# Substitutions in a nanobody against a copper(I)-binding protein

The target was a copper(I)-binding protein from unclassified Candidatus Kentron.

Target sequence: MRTIVISLLLVVWTATGCTMDRSEADITITDPWIREAPPGANALAGYMLLRNRSDTDINLVNAEGPDFDTIMFHETITRSGMATMVHLEQIRIPGQKQIAFQPGGMHLMLMQPKRNLTVGDESTIILTFAGGKEVIAEFKVRKSSSNHTTISGDSNTNSKHH

Starting nanobody, numbered sequentially along the chain: QVQLAETGGGLVQPGGARTLSCAASESILSLDSIGWYRQAPGKPRELVAEISRGGAIKYGDSLKGRFTISRDNAANTVNLQMNNLAPEDTALYYCNAAVISGPIIIKYWGQGTQVTVSS

In silico complex, binder last:
């Protein structure tokens, strides 16, 4: 009944009704992924596109996940041809704007992995915003051969994504 | 944006009862789930009860059938009836809603209402 009834409702109203009746997300994440690192790496880099669909500013203030001891926000800044990694306490996303975590820019620094993470694995990351809102997403591990930069636990890294 | 406001907390004697209420800024039928969590001092937050959009109910493991969650669609509230309260039930009670958006889950939290069961 549920499959046949759901199919009938989807032809008439169920797909529309289910999707149109749901609250629209005020935060969206596109393409969450983790760059694969060599075995024994002390840190990995995580990336995503984070969009604020609300009319008010939001502040990303924490990130955590069961696969890592600590997750921090970092930004790679190039000054006089030298890349420097800067720690960010929080990240403000203005209303109706987005921010990209991407190689050569902002990223999640995923410290002290608790297990080996290889291509095809998924890792749960919980993002906490000021005011207590949480966004839970699965980050997919991708090949390092497309982006050949290893992130160490120290702040000396060259991040380049191709 | 989903905003949640809890009411009904306060001081209760052991064996007593209390009803908590959560008002939502959006229709509770538009949320993928809505319910209650609690956090005692120094302990992690734990599920008390939740209702899915389709009406399925889930209770936390430690409640022993003493708590009942219900949905009032006309008032746009979710209520938690708590019976036979014990000092172990002393906690900050949070309303929580979830919205599923593609591959992510967004959780919204109220500010909490304190329930204190005096021994």
């Amino acid at each position: 009944m549920r499959t046949i009834v759901i199919s009938l409702l989807l032809v008439v109203w169920t797909a529309t009704g289910c999707t149109m009746d749901r609250s629209e997300a005020d935060i969206t994440i596109t393409d969450p992924w983790i760059r694969e690192a060599p075995p024994g790496a002390n840190a990995l880099a995580g990336y995503m596109l984070l969009r604020n669909r609300s009319d008010t500013d939001i502040n990303l203030v924490n990130a955590e996940g069961p696969d890592f001891d600590t997750i921090m926000f970092h930004e790679t800044i190039t000054r006089s041809g030298m890349a420097t990694m800067v720690h960010l306490e929080q990240i403000r996303i203005p209303g109706q704007k987005q921010i990209a975590f991407q190689p050569g820019g902002m990223h999640l620094m995923l410290m002290q992995p608790k297990r080996n993470l290889t291509v095809g694995d998924e890792s749960t990351i919980i993002l906490t915003f000021a005011g207590g809102k949480e966004v839970i997403a699965e980050f997919k591990v991708r090949k390092s051969s497309s982006n050949h930069t290893t992130i160490s636990g120290d702040s000396n890294t060259n991040s380049k994504h191709h | 944006q989903v905003q949640l406001a809890e009411t009904g907390g306060g001081l209760v004697q052991p064996g007593g009862a209390r009803t908590l209420s959560c008002a939502a800024s959006e229709s509770i039928l538009s949320l993928d789930s809505i319910g209650w969590y609690r956090q005692a001092p120094g302990k992690p937050r734990e599920l008390v009860a939740e209702i899915s959009r389709g009406g399925a109910i889930k209770y936390g493991d430690s409640l022993k059938g003493r708590f009942t969650i219900s949905r009032d669609n006309a008032a746009n509230t979710v209520n938690l009836q708590m019976n036979n309260l014990a000092p172990e039930d002393t906690a900050l009670y949070y309303c929580n809603a979830a919205v599923i958006s593609g591959p992510i889950i967004i959780k919204y939290w109220g500010q909490g209402t304190q329930v204190t069961v005096s021994s």

Every structure and binding outcome described here was computed, not measured.

1. The first design put phenylalanine in place of Ile106, a CDR3 residue that lay against the target's Ala25, Ile27, Lys133 and Val135. The predicted consequence was weakened binding, so the starting nanobody remained the reference, the best design so far. The variant could not be placed reliably on the target. A rigid aromatic ring was probably too bulky for a space that had accommodated a branched aliphatic side chain.

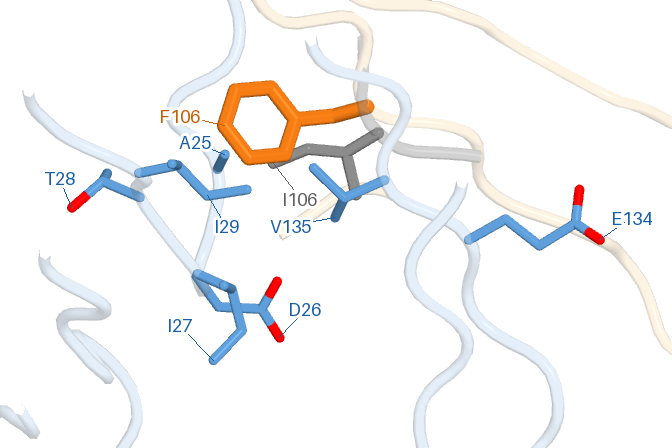
Phenylalanine (orange) in place of Ile106 (gray), with target residues including Ala25, Ile27 and Val135 in blue. In every panel, a dashed line is a polar contact in that particular model; some don't hold up in repeat predictions, and the text doesn't count them.

2. This design combined valine in place of Ile106 with leucine in place of Lys107. The lysine had rested on target Ile136 and shared a backbone hydrogen bond with target Glu134. Predicted binding went up, and both substitutions entered the reference. Val106 still met the target's Ala25, Lys133 and Val135 but no longer reached Ile27. Leu107 kept the lysine's contacts, and the nanobody's Val99 gained one with target Ala25. The smaller valine may have let the loop settle closer, or leucine may have been a better nonpolar partner for Ile136, but neither was tested alone.

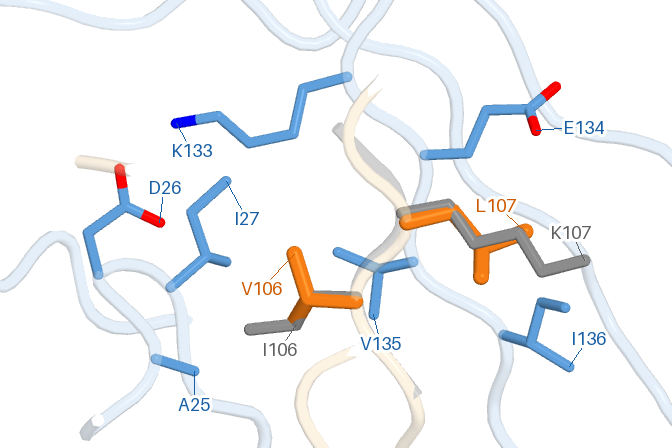
Valine in place of Ile106 and leucine in place of Lys107, near target Ala25, Lys133, Glu134, Val135 and Ile136.

3. Next came arginine in place of Val106 and histidine in place of Leu107, the pair that covered target Ala25 and the strand from Lys133 to Ile136. The model suggested an affinity far below that of the reference, and both substitutions were dropped. No dependable arrangement of the complex emerged. Burying a long, charged arginine beside target Val135 would plausibly be costly, although the more polar histidine may also have contributed.

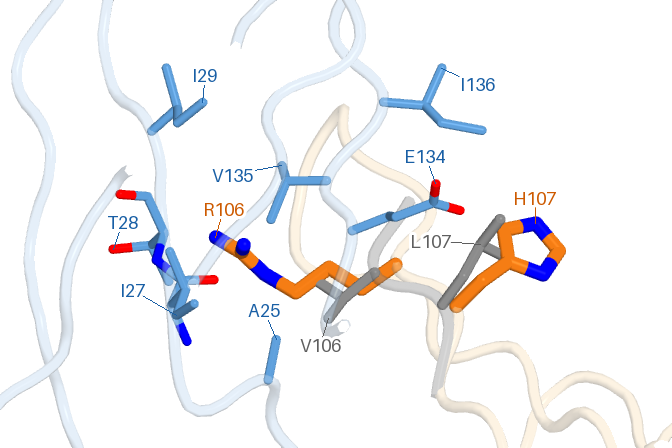
Arginine in place of Val106 and histidine in place of Leu107, overlaid on the reference pose near target Ala25, Ile27, Val135 and Ile136.

4. Threonine in place of Ser30, in CDR1, was paired with aspartate in place of Ile105, in CDR3. Ser30 had nestled against target Arg22 and Ser23, hydrogen bonding to the latter, while Ile105 had bonded backbone to backbone with target Ile136. Against the reference, the pair was predicted to be far worse and was not kept. The nanobody had no well-defined position on the target. Threonine's extra methyl group might have crowded a close polar contact, or aspartate, a poor strand former, might have upset the backbone pairing.

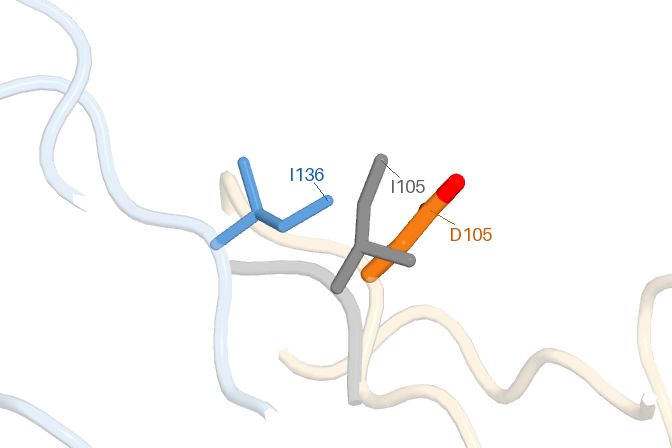
Aspartate in place of Ile105, overlaid on the reference pose beside target Ile136.

5. This design had arginine in place of Pro103, a CDR3 residue that only grazed the target's Ile29, Ile136, Ala137 and Glu138. Upon this substitution, the complex was predicted to form more readily, and Arg103 joined the reference. The arginine made a salt bridge with target Glu122. Its length and positive charge probably explained the gain, since they let it engage a carboxylate beyond proline's reach.

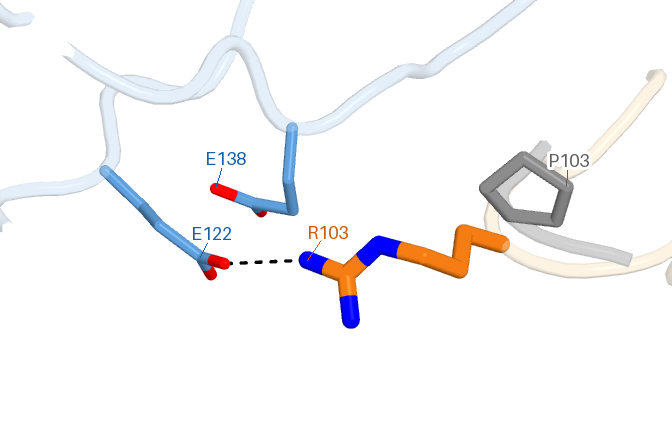
Arginine in place of Pro103 near target Glu122 and Glu138, with the earlier nanobody overlaid on the new pose.

6. Valine in place of Ile28 shortened a CDR1 side chain that had no lasting contact with the target. Predicted affinity went up, and the design became the reference. Val28 made no consistent contact either, so the interface contacts did not explain the gain.

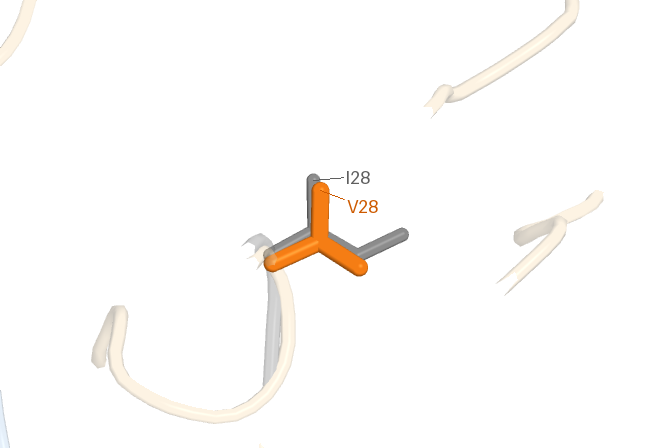
Valine in place of Ile28, with no target residue near enough to be drawn.

7. Glutamine in place of Ser27, in CDR1, came with glutamate in place of Ser101, in CDR3. Ser27 had no regular partner on the target, and Ser101 only brushed target Ala25 and Thr28. The computed consequence was greatly weakened binding, and the reference stood. The prediction gave no trustworthy geometry to inspect. A larger, negative side chain at 101 may have been unwelcome near the target's acidic Glu24 and Asp26, but an effect of the glutamine could not be excluded.

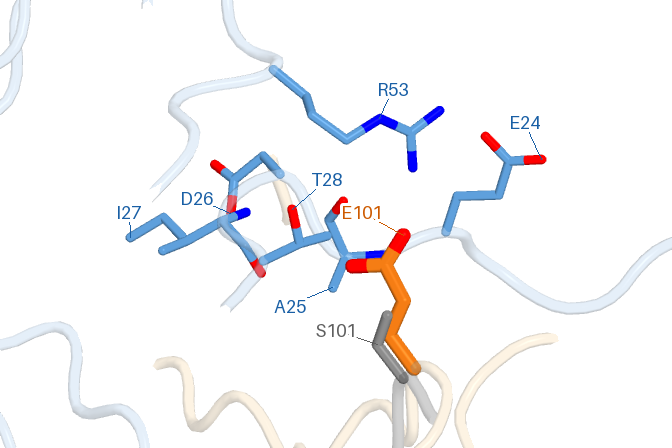
Glutamate in place of Ser101, overlaid on the reference pose near the target's Glu24, Ala25, Asp26, Thr28 and Arg53.

8. Phenylalanine in place of Tyr108 removed a hydroxyl group from CDR3. The tyrosine had lain against target Asp26 and Lys133, hydrogen bonding to both the backbone and the side chain of that aspartate. Predicted binding fell sharply, and the reference kept its tyrosine. The variant had no convincing placement on the target. Because phenylalanine retains the ring, the result pointed to the hydroxyl and its hydrogen bonds as an anchor of the interface.

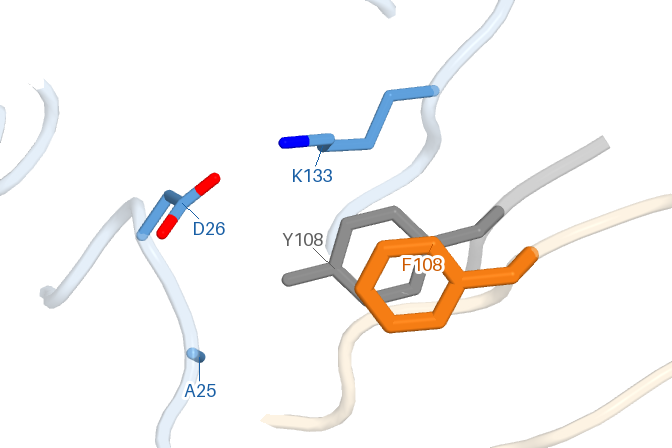
Phenylalanine in place of Tyr108, with target Ala25, Asp26 and Lys133.

9. Arginine in place of Tyr108 set a positive charge where the ring had met target Asp26 and Lys133. The model put affinity far lower than that of the reference, and the substitution was discarded. Again the binding geometry was uncertain. Arginine can pair with aspartate, but its flexible chain probably could not mimic a hydroxyl held on a rigid ring, and Lys133 may have repelled it.

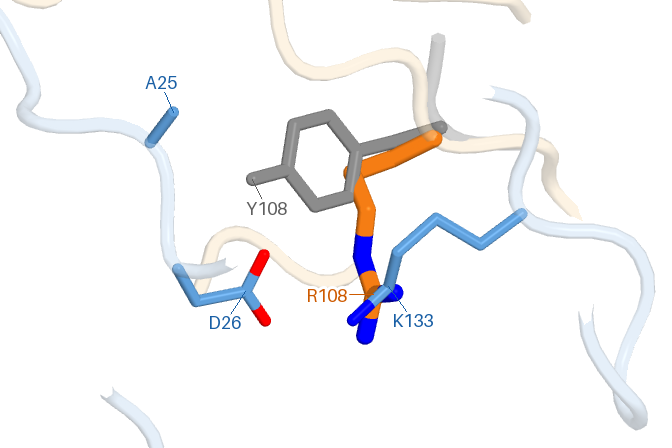
Arginine in place of Tyr108, overlaid on the reference pose with target Ala25, Asp26 and Lys133.

10. This design carried arginine in place of Glu26, in CDR1, and threonine in place of Arg103. The glutamate had hydrogen bonded to target Ser23, and Arg103 had paired with target Glu122. The prediction was far worse than for the reference, so neither substitution was retained. Arg26 merely skimmed target Ser23 and Glu24, and Thr103 made only faint contact with target Ile136, Ala137 and Glu138. Losing the hydrogen bond and the salt bridge was the likely cause, though their shares could not be separated.

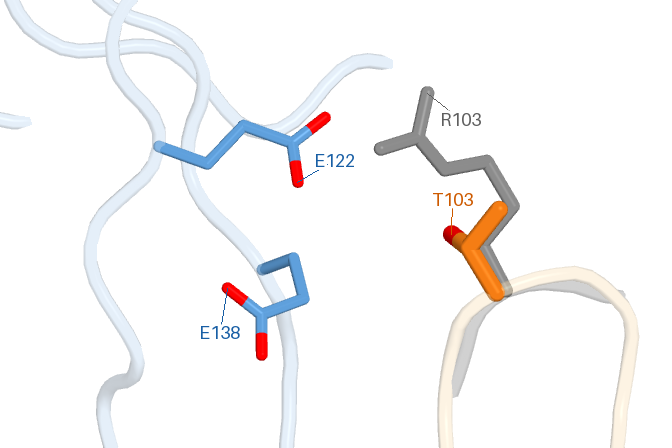
Threonine in place of Arg103, with target Glu122 and Glu138.

11. Asparagine in place of Leu31, in CDR1, was combined with tyrosine in place of Arg103. The leucine had lightly touched target Ser23, while the arginine had supplied the salt bridge to target Glu122. Upon these substitutions, the complex was expected to form much less readily, and the reference was unchanged. No clear bound arrangement was found. Tyrosine cannot replace arginine's charge, which may account for part of the loss, but Leu31 might also have supported the shape of CDR1.

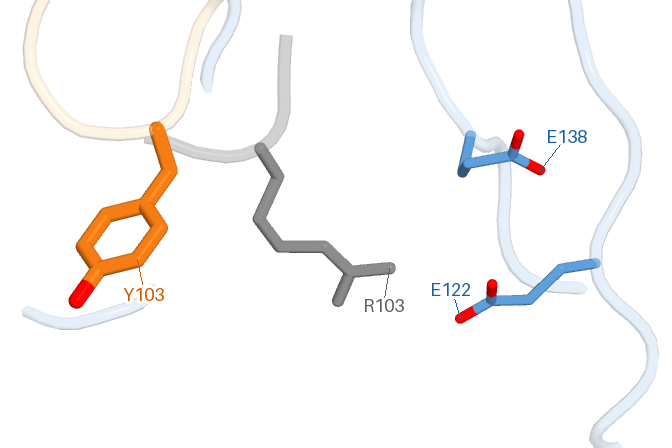
Tyrosine in place of Arg103, overlaid on the reference pose near target Glu122 and Glu138.

12. Asparagine in place of Ile105 altered a residue that held target Ile136 through a hydrogen bond between their backbones. Predicted affinity went down, and isoleucine stayed in the reference. Asn105 kept the bond, so the contacts gave no direct explanation. Isoleucine's beta-branched side chain favors an extended backbone and may have prepared the loop for strand pairing. That reading also fitted the earlier design with aspartate here.

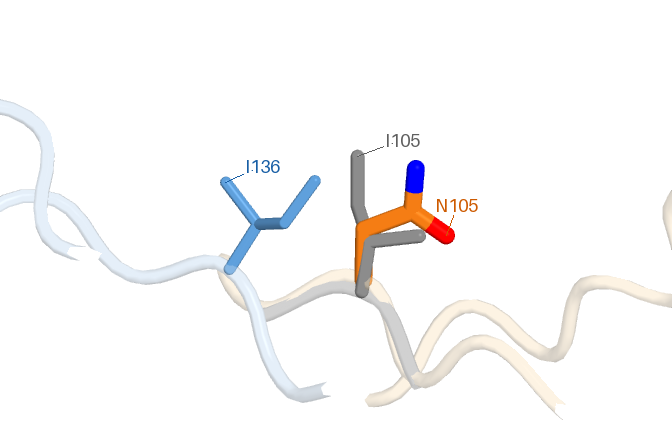
Asparagine in place of Ile105, beside target Ile136.

13. Asparagine in place of Ser101 enlarged a side chain that had made glancing contact with target Ala25 and Thr28. The predicted consequence was weaker binding than the reference, and serine was kept. Asn101 grazed only Thr28. Elsewhere, the nanobody's Ile104 lost contact with target Thr28 and Val135, and Tyr108 lost its hydrogen bond to the backbone of target Asp26. The extra bulk probably shifted CDR3, which suggested that size, as well as charge, could have counted against glutamate here.

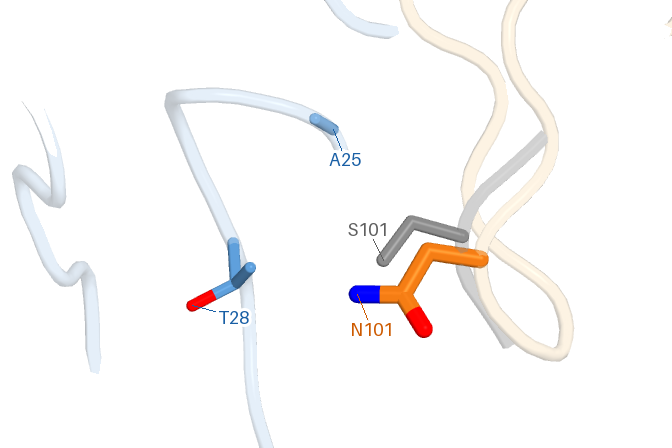
Asparagine in place of Ser101, with target Ala25 and Thr28.

14. Aspartate in place of Glu26 was paired with lysine in place of Ala56, in CDR2. The glutamate had hydrogen bonded to target Ser23, and the alanine had no persistent target contact. Modelled binding went up, and both substitutions were carried into the reference. The nanobody's new Asp26 kept the bond to Ser23, while Lys56 found no regular partner. The nanobody's Arg53 gained contact with target Met20, and its Val99 with target Glu24. The shorter acid may have drawn this target loop closer, although an indirect effect of the lysine remained possible.

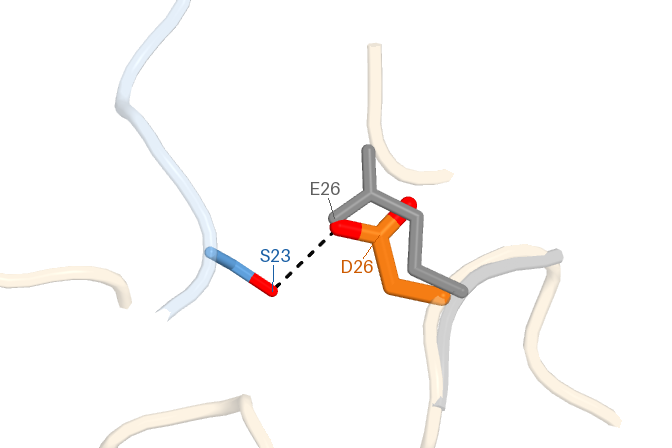
Aspartate in place of Glu26 beside target Ser23, with the earlier nanobody overlaid on the new pose.

15. This design had leucine in place of Arg53, in CDR2, and tryptophan in place of Tyr108. The arginine had leaned on target Met20 and Arg22, despite sharing the latter's charge. The tyrosine had hydrogen bonded to target Asp26 and rested against Lys133. The model suggested a much lower affinity, and the reference was retained. Leu53 scarcely reached Arg22, and Trp108 kept Lys133 but lost Asp26. The nanobody's Gln1 gained a hydrogen bond to target Lys133, but Ser30 lost a backbone hydrogen bond to target Ser23, and Val99 parted from target Glu24 and Ala25. The missing hydroxyl was a likely cause, as in the other designs at 108, though Leu53 may have added to the loss.

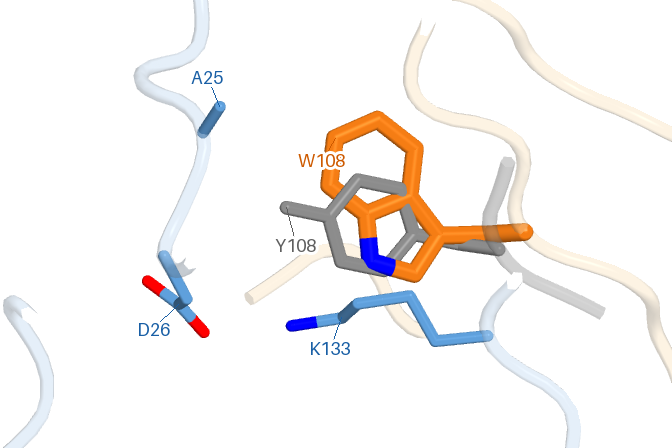
Tryptophan in place of Tyr108, with target Ala25, Asp26 and Lys133.

The best design overall was design 14, which differed from the start by Asp26, Val28, Lys56, Arg103, Val106 and Leu107. It was predicted to bind far better than the starting nanobody, although confidence in its modelled interface was only moderate.

Final sequence: QVQLAETGGGLVQPGGARTLSCAASDSVLSLDSIGWYRQAPGKPRELVAEISRGGKIKYGDSLKGRFTISRDNAANTVNLQMNNLAPEDTALYYCNAAVISGRIIVLYWGQGTQVTVSS

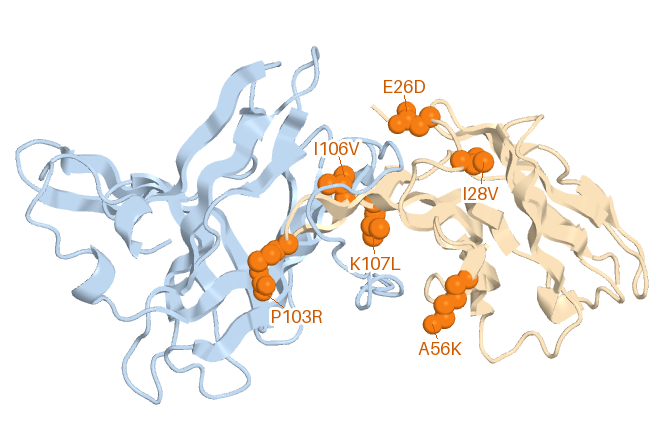
The whole final complex, with the target in pale blue, the nanobody in pale orange and the side chains that differ from the start as orange spheres.

For this target, the predictions favored a CDR3 that ran alongside the strand from Lys133 to Ala137, with the backbones of nanobody residues 105 and 107 bonded to target Ile136 and Glu134. The preferred side chains along this stretch were aliphatic: isoleucine at 105, a compact valine at 106 and leucine at 107. Polar anchors flanked them, with Arg103 reaching target Glu122 and the hydroxyl of Tyr108 holding target Asp26. Around the target's Met20 to Ala25, the favored design used a short acid at nanobody position 26 and serine at 30 to hydrogen bond to Ser23, with the nanobody's Arg53 and Val99 lying against the same loop. Nanobody Asp32 paired with target Arg22, Ile104 bridged the target's strands, and framework Trp109 hydrogen bonded to target Glu134, but these residues, like Val99, were never varied.

The predictions disfavored replacing Tyr108, even with another aromatic residue. They also argued against a bulky side chain at 106, a polar one at 105 and enlarging Ser101. Giving up the positive charge at 103 looked costly too, consistent with the gain predicted when arginine alone was introduced there.